The target is a methyltransferase domain-containing protein from Bacteroidota, and the sequence shown may be a single domain of it.

Target sequence: MEIAQAIALIKNGIDSTIAQTWADFGCGAGTFTYALAECLPAGSIIYAIDAVQQNLAAYRNNIKINFEKANFEKDVLQLPLLDGILMANALHYVKEQNIFLEKAAQYFSGNKKLLIVEYDTSASNQWVPFPINFSSLKTLLMETGYRKVEKLGQFNSAFGGKMYAVVAY

Starting binder sequence: MTREEELEEKLLKARYAADELFIYGIFMGMRYEEQGGKLSEEEEKEFDDKREELEKEFEKRKREYEEAQ

Here is the predicted structure of the unmutated complex.
């Protein structure tokens, strides 16, 4: 995987000055987990969550990565209070996105930051069941209590289609 | 693990493989843009080989899920 490209998608949504606690919901094989670690300052920690067992490195860029096999939507996660949540290719698996976003907000310490990478489409299929394009996600985030929603970029696939990265706080 | 749990895991693995293929397309699109829309012959081969690998993985996981239903 292209770690440099993954960093480029998300880095402008991350404050690199103060140690932070993040969760990566739906971390998969860890491409964006490691990209997040490269963007965080020393003393930070990442809680990487996936419903399928994964074999992630315990450290990247001197950032501790704590993996837990769990369903981020349905399970009650035992997490410390978070400064940020990353969801890269994860929100489109959630049917009741508004209910989930309200639940997820309860994990934040007070200052919150949600970083999302998603397909810019409304067209669902068996593999991407609940897509949410940028304009719809912005509306949803504003409705669930985020004061600012900033598009970090829009990215064309070499294979057709588009994705966007967004930060909300 | 129940049959329902095994079927769900197979579905997730197929969905993850689809996402991996698509996000690789994003990474390569960004790389093309950085290089003015053109890659070397060697880079194009790397691109094609990795795409084929990811397509095969997706087709494998899709088939495993379909056969388990």
């Amino acid at each position: 995987m292209e770690i440099a490209q993954a960093i480029a998608l998300i880095k402008n949504g991350i404050d690199s000055t103060i140690a932070q606690t993040w969760a990566d919901f739906g971390c998969g094989a860890g491409t964006f987990t490691y990209a997040l670690a490269e963007c965080l300052p020393a003393g930070s920690i990442i809680y990487a969550i996936d419903a399928v067992q994964q074999n992630l490195a315990a450290y990247r860029n001197n950032i501790k990565i704590n993996f837990e096999k769990a369903n981020f939507e349905k399970d009650v996660l035992q997490l410390p209070l978070l400064d940020g949540i990353l969801m890269a290719n994860a929100l489109h698996y959630v049917k009741e996105q508004n209910i989930f976003l309200e639940k997820a907000a309860q994990y934040f310490s007070g200052n919150k930051k949600l970083l999302i990478v998603e397909y810019d489409t409304s067209a669902s299929n068996q593999w991407v069941p609940f897509p949410i394009n940028f304009s719809s996600l912005k509306t949803l985030l504003m409705e669930t209590g985020y004061r600012k929603v900033e598009k970090l970029g829009q990215f064309n696939s070499a294979f057709g289609g588009k994705m966007y990265a967004v930060v909300a706080y | 693990m129940t049959r329902e749990e095994e079927l769900e895991e197979k579905l997730l693995k197929a969905r993850y493989a689809a996402d991996e293929l698509f996000i690789y397309g994003i990474f390569m699109g960004m790389r093309y843009e950085e290089q003015g829309g053109k890659l070397s012959e060697e880079e194009e081969k790397e691109f094609d080989d990795k795409r084929e690998e990811l397509e095969k993985e997706f087709e494998k996981r899709k088939r495993e899920y379909e056969e388990a239903q």

All structures here, and all verdicts on whether an edit strengthens, weakens or preserves binding, are computed rather than measured.

Round 1 makes L11V in the binder, which is predicted to bind less well than the parent, the best design so far. Leu11, on the binder's first helix, only grazes the target's Trp127, and the shorter valine makes no stable contact. Binder Phe22 also loses the target's Lys162. Valine's lower helix propensity may matter, since the lost contacts look minor.

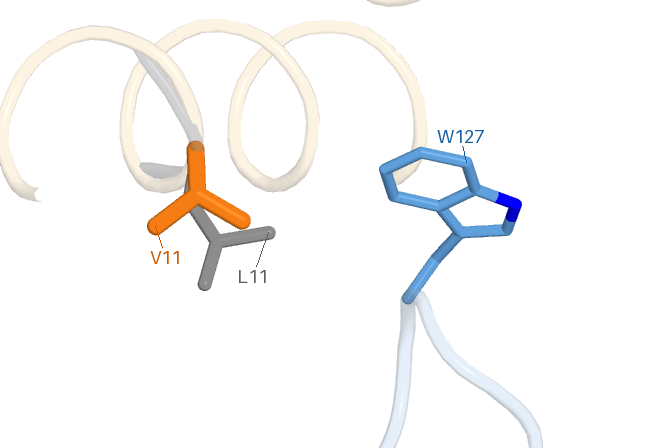
L11V beside target Trp127, with the old side chain in gray, the new one in orange and the target's residues in blue. Each close-up shows one of several predicted models, with close polar atoms joined by dashes; a bond that most other predictions lack is treated as absent in the text.

Round 2 pairs E9Y with Y24V, and predicted affinity stays flat. On the first helix, the new Tyr9 settles against target Val52, which glutamate only brushed. Val24 hardly reaches target Phe159, where tyrosine rested, and binder Leu21 loses that ring too. The gain and losses may cancel, or none may matter much.

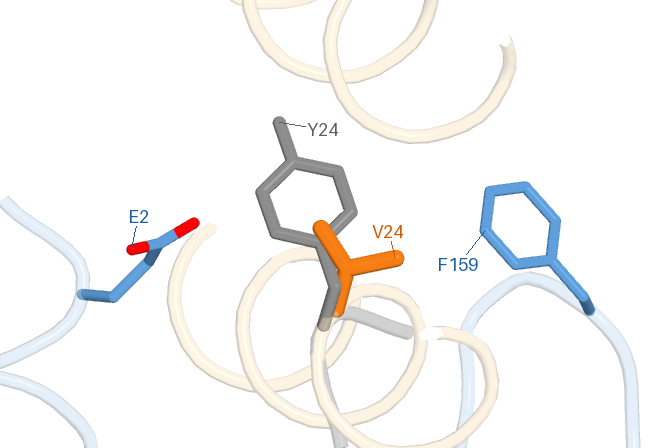
Y24V with target Glu2 and Phe159.

In round 3, I23V and F27Y together appear to disfavor binding strongly in the model. Binder Ile23 lies against target Phe32 and Met163, whereas valine meets Met1 instead. Binder Phe27 sits among target Glu2, Gln5, Ala6, Thr31 and Phe32, and tyrosine keeps only Glu2 and Gln5. Binder Arg15 also loses its hydrogen bond to target Tyr93. A shortened side chain and an added hydroxyl plausibly spoil a snug, largely nonpolar fit, though we cannot apportion the blame. The parent stays.

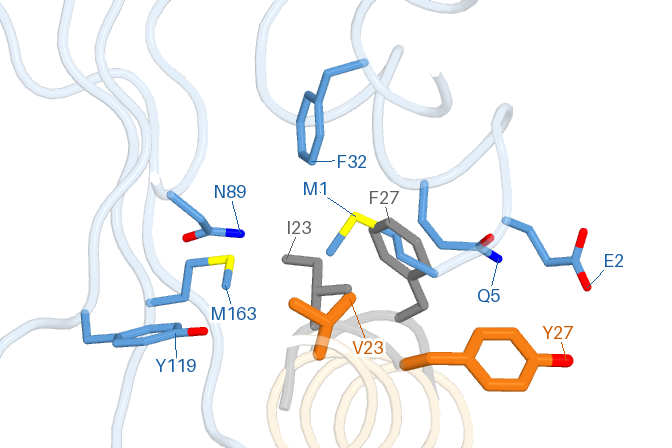
I23V and F27Y with target Met1, Glu2, Gln5, Phe32 and Met163.

Round 4 makes R15L and D19E, giving what is predicted to be a far poorer binder. In the parent, binder Arg15 lies along target Tyr93, Trp127 and Pro129 and hydrogen-bonds to Tyr93 and the Gln126 backbone. One turn along, binder Asp19 hydrogen-bonds to target His92, Tyr93 and Tyr119. The variant cannot be placed reliably, so its contacts are unknown. Leucine has no side-chain hydrogen-bond donors, and glutamate keeps the charge but extends its reach. Either could upset this polar network.

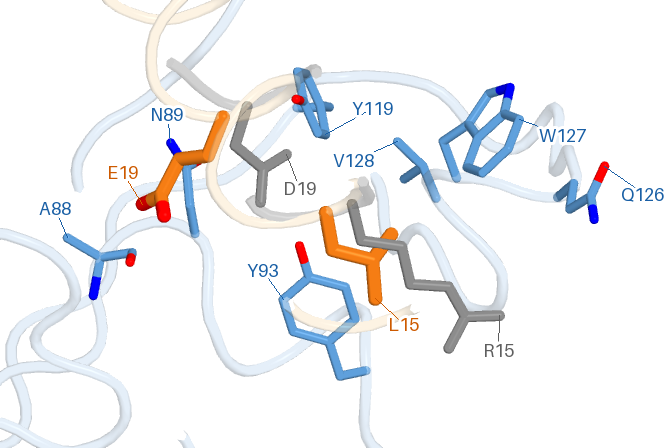
R15L and D19E laid onto the parent's pose, near target Asn89, Tyr93, Tyr119, Gln126 and Trp127.

With L21Q and Y24S in round 5, predicted affinity drops sharply. Binder Leu21 and Tyr24 both rest on Phe159, in a target loop, and the variant has no trustworthy bound structure. Weakening these contacts was tolerated in round 2, but there both side chains stayed hydrophobic. Making both polar may leave the ring poorly covered, and serine also favors helices less.

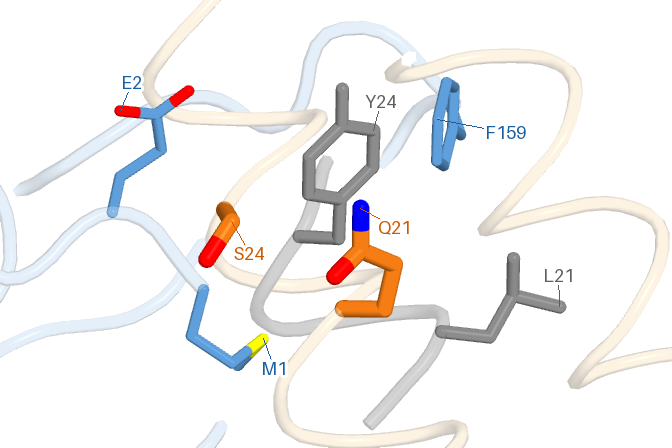
L21Q and Y24S laid onto the parent's pose, near target Met1, Glu2 and Phe159.

Taken together, the round 6 edits R15N and A18G are predicted to disfavor binding heavily. Binder Arg15 and Ala18 both touch target Trp127 in the parent, and again the variant's placement is too uncertain to read. Asparagine probably lacks arginine's reach, while glycine removes a methyl group and loosens the helix. Both variants lacking Arg15 fare badly, which suggests that it matters, although neither changes it alone.

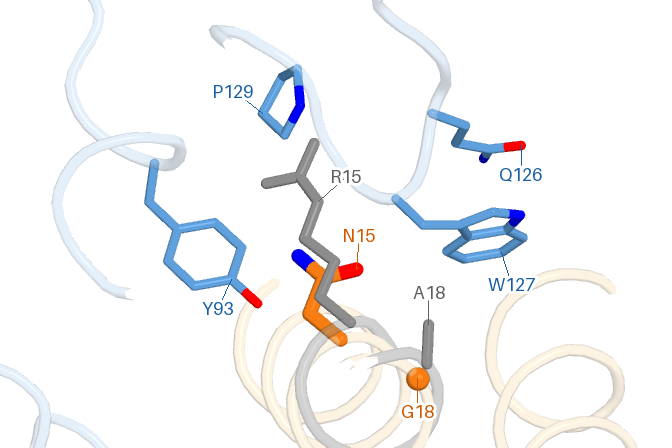
R15N and A18G laid onto the parent's pose, near target Tyr93, Gln126, Trp127 and Pro129.

Round 7 puts F47Y and R51Y on the binder's second helix, and the prediction is on par with the parent. Phe47 has no lasting contact, and Tyr47 just skims target Met1 and Gln5. Tyr51 leans on target Phe159 as arginine did, so that contact seems not to need a charge. Small shifts around binder Leu21, Phe22 and Ile26 bring no net gain, and the parent is retained.

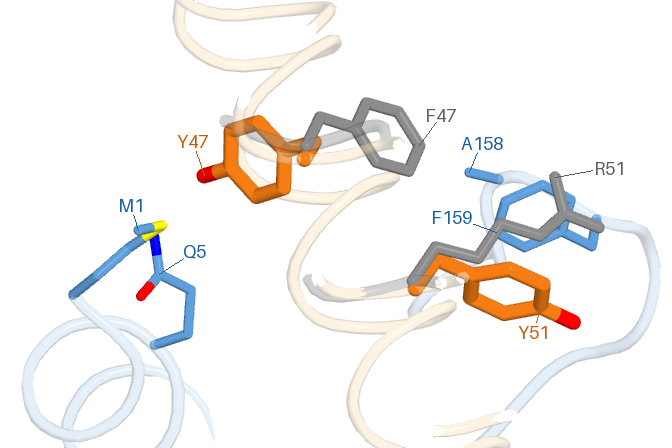
F47Y and R51Y with target Met1, Gln5, Ala158 and Phe159.

Round 8 tests Y16F, and predicted affinity holds level. Binder Tyr16 hydrogen-bonds to target Asp50 and lies against Val52 and Tyr93. Without the hydroxyl, the ring contacts target Gly28 and Ala29 instead. Elsewhere, binder Glu33 gains a hydrogen bond to target Asn156, while binder Phe22 and Tyr24 shed contacts. The bond to Asp50 therefore seems replaceable.

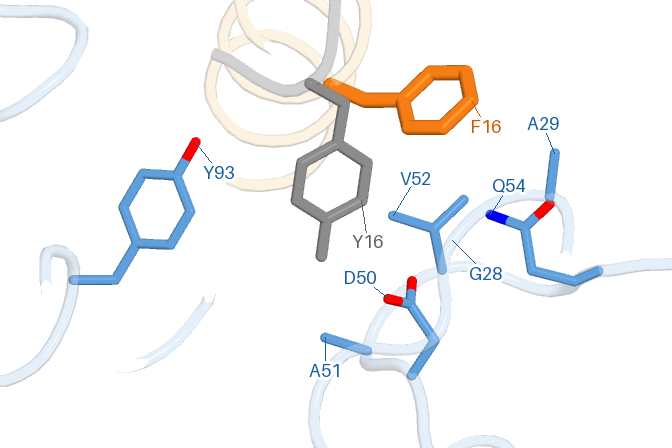
Y16F among target Gly28, Ala29, Asp50, Val52 and Tyr93.

In round 9, F27H and M30S appear to weaken modelled binding greatly. Of the surface that binder Phe27 covered, histidine keeps only target Glu2. Binder Met30 touches target Gln5, Leu9 and Phe155, and serine trades that packing for a hydrogen bond to Gln5. Binder Ile23 also loses target Phe32. New hydrogen bonds, here and between binder Glu8 and target Asn71, apparently cannot repay the lost nonpolar burial. As in round 3, a more polar ring at position 27 accompanies a large decline.

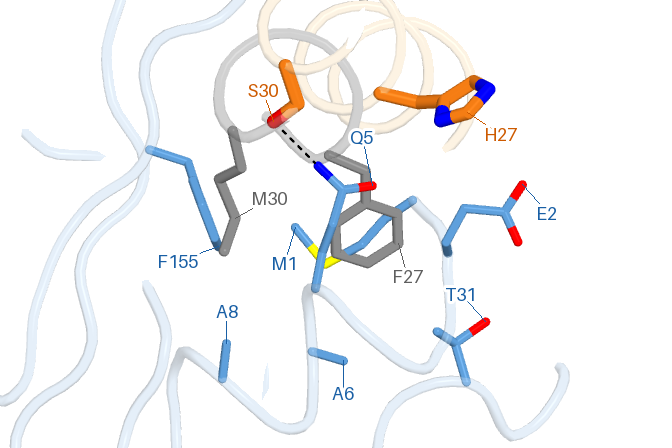
F27H and M30S with target Glu2, Gln5, Ala6, Thr31 and Phe155.

Round 10 makes E20D in the binder, which is expected to bind about as well as the parent. Neither acid holds a contact with the target. Although position 20 directly follows the closely engaged binder Asp19, a single step turns a helical side chain about a hundred degrees, which may explain its tolerance.

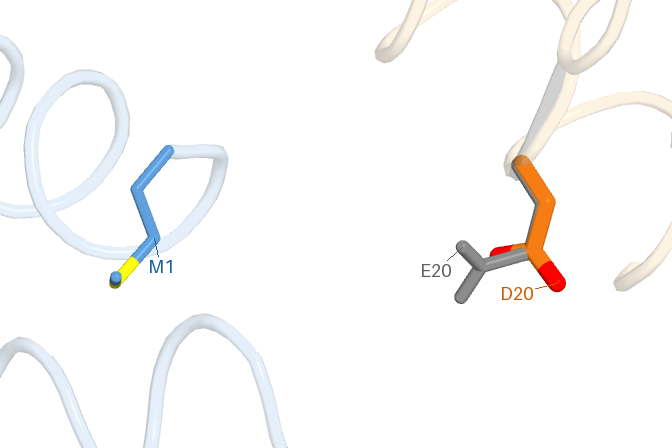
E20D with target Met1.

With G29N in round 11, predicted affinity goes up. Gly29, on the binder's first helix, makes only fleeting contact with target Asn156 and Ala158. Asparagine fits against both and hydrogen-bonds to the Asn156 backbone. The edit stands alone, so it earns the credit, most likely by filling space that glycine left empty and pairing with the edge of a target strand. This design becomes the parent.

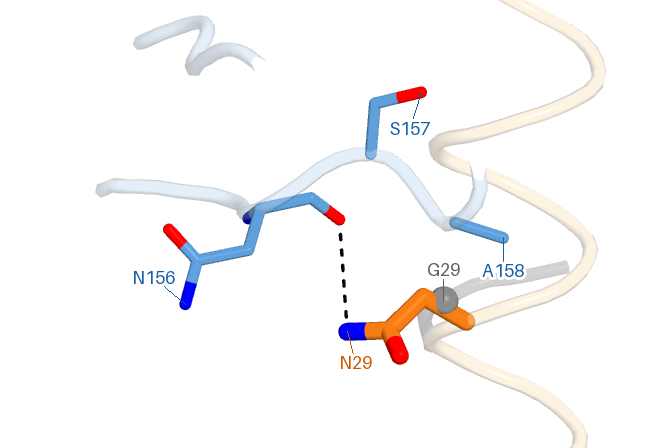
G29N with target Asn156, Ser157 and Ala158.

Round 12 combines L21Y and G25S, which appear to disfavor binding in the prediction. Tyr21 loses the contact that binder Leu21 had with target Phe159. Binder Gly25 lies close enough for a backbone-to-backbone hydrogen bond with target Ala158. Serine loses this, instead bonding to target Ser157 and touching Phe159, while binder Phe22 slips off target Ser157 and Gly161. Even a small side chain may hold the loop away, though the tyrosine could also be responsible.

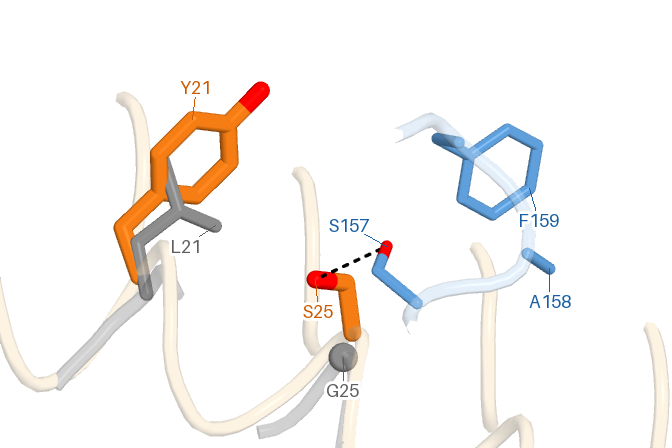
L21Y and G25S with target Ser157, Ala158 and Phe159.

Round 13 makes L12F, and the result is likely a poorer binder than the parent by computation. Binder Leu12 rests on target Val52, whereas phenylalanine moves over to Ala51. Binder Glu8 gains a salt bridge to target Lys74, and binder Phe22 loses target Lys162. We can infer that branched leucine suits this spot better than a larger, flat ring.

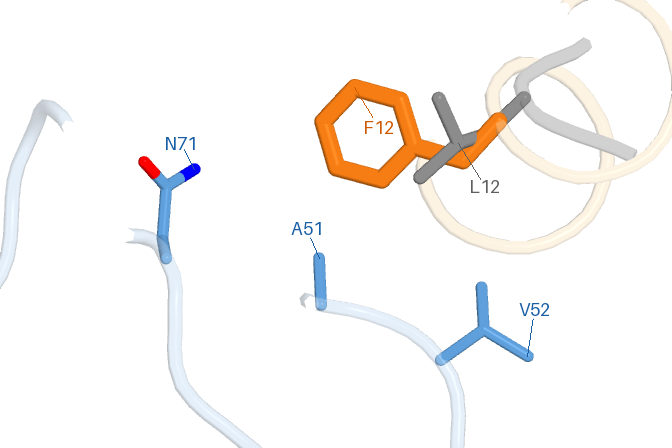
L12F with target Ala51, Val52 and Asn71.

In round 14, A18Y and I26V together raise predicted affinity. Binder Ala18 touches only target Trp127. Tyrosine keeps that contact, adds Val128 and hydrogen-bonds to Asn125. Binder Val26 retains isoleucine's contacts with target Phe155, Ser157 and Met163 but gives up Asn156. Nearby, binder Phe22 gains a hydrogen bond to target Ser157 involving the backbone, and binder Asn29 loses target Ala158. The tyrosine offers the more visible explanation, but the smaller valine might let the helix sit closer, and neither is tested alone. Both carry forward into the new parent.

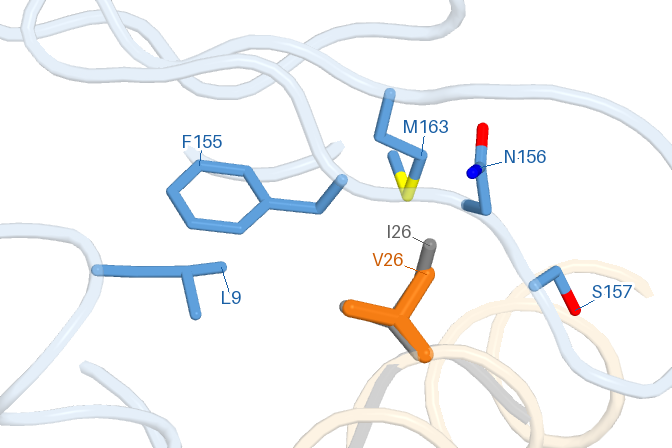
I26V with target Leu9, Phe155, Asn156, Ser157 and Met163.

Round 15 brings N29F and M30Y, which together appear neutral for predicted binding. Binder Phe29 forfeits the hydrogen bond to target Asn156 but lies against that residue and Ala158. Binder Tyr30 keeps target Gln5 and exchanges Leu9 for Ala8 and Phe155. Broader packing may offset the lost bond, so occupying position 29 could matter more than that particular bond. The parent keeps Asn29 and Met30.

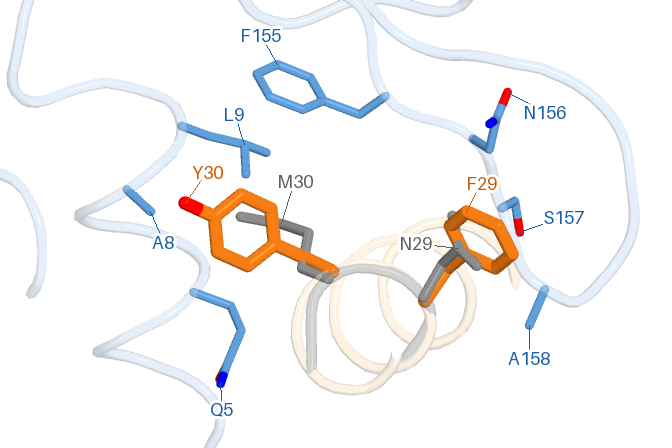
N29F and M30Y with target Gln5, Ala8, Leu9, Phe155, Asn156 and Ala158.

Round 16 makes F22L in the binder, predicted to be on par with the parent. Phe22 spreads over target Tyr119, Ser157 and the stretch from Gly160 to Met163. Leucine keeps only Tyr119, while binder Asn29 picks up target Ser157 and Ala158. The contacts do not readily explain why so much can be lost at no apparent cost. The edit is not adopted.

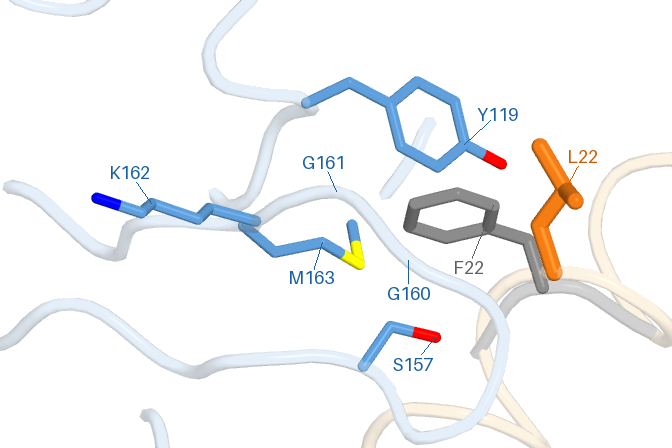
F22L with target Tyr119, Ser157, Gly160, Gly161, Lys162 and Met163.

For I23L in round 17, predicted affinity is essentially unchanged. Like binder Ile23, leucine reaches target Phe32, although it lets go of Met163. The valine in round 3 lost both, which hints that reaching Phe32 matters more, with the caveat that F27Y accompanied it. The parent keeps isoleucine.

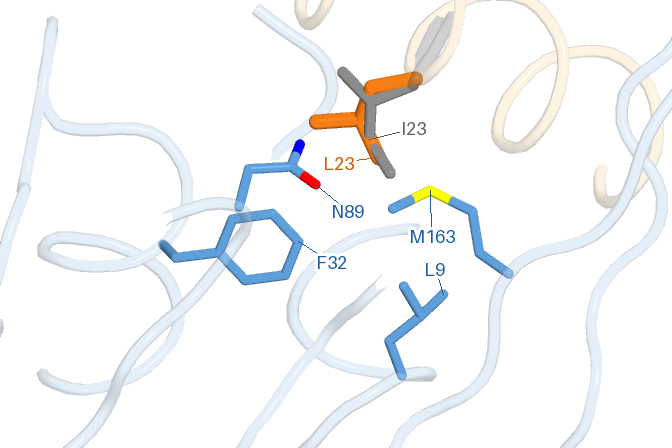
I23L with target Leu9, Phe32, Asn89 and Met163.

The best design overall comes from round 14 and carries A18Y, I26V and G29N. It is predicted to bind better than the starting design, and its interface is modelled with confidence.

Final binder sequence: MTREEELEEKLLKARYAYDELFIYGVFMNMRYEEQGGKLSEEEEKEFDDKREELEKEFEKRKREYEEAQ

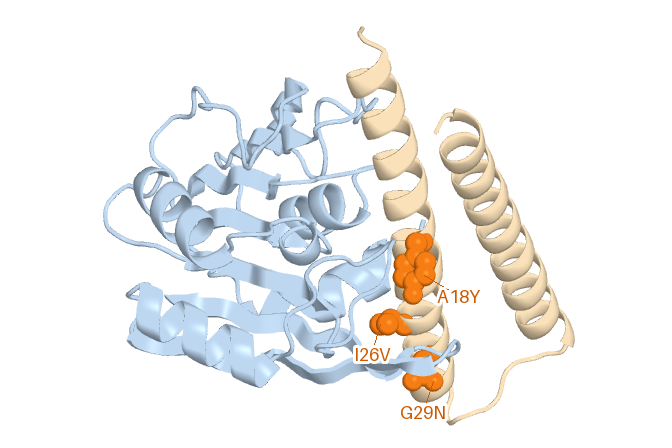
The whole final complex, with the target in pale blue, the binder in pale orange and the side chains that differ from the start as orange spheres.

For this target, the predictions favor one long helix that carries most of the interface, with the second helix lending contacts to target Trp127 and Phe159. The polar anchors are best kept as binder Arg15, reaching target Tyr93 and Gln126, and binder Asp19, meeting target His92, Tyr93 and Tyr119. On the nonpolar side, they favor binder Phe27 beside isoleucine or leucine at position 23, both against target Phe32, with a large side chain at 30 and hydrophobic ones at 21 and 24. Much of this evidence comes from paired edits.

The predicted gains come from asparagine at binder position 29, against target Asn156, and from tyrosine at 18, against the target's Trp127 loop, combined with valine at 26. Leucine is preferred at binder positions 11 and 12, and glycine is the safer choice at 25, while 16, 20 and 22 accept the conservative swaps tried. The predictions argue against shortening binder Arg15, putting a more polar ring at 27, surrounding target Phe159 with polar side chains, or giving up nonpolar packing for an isolated hydrogen bond.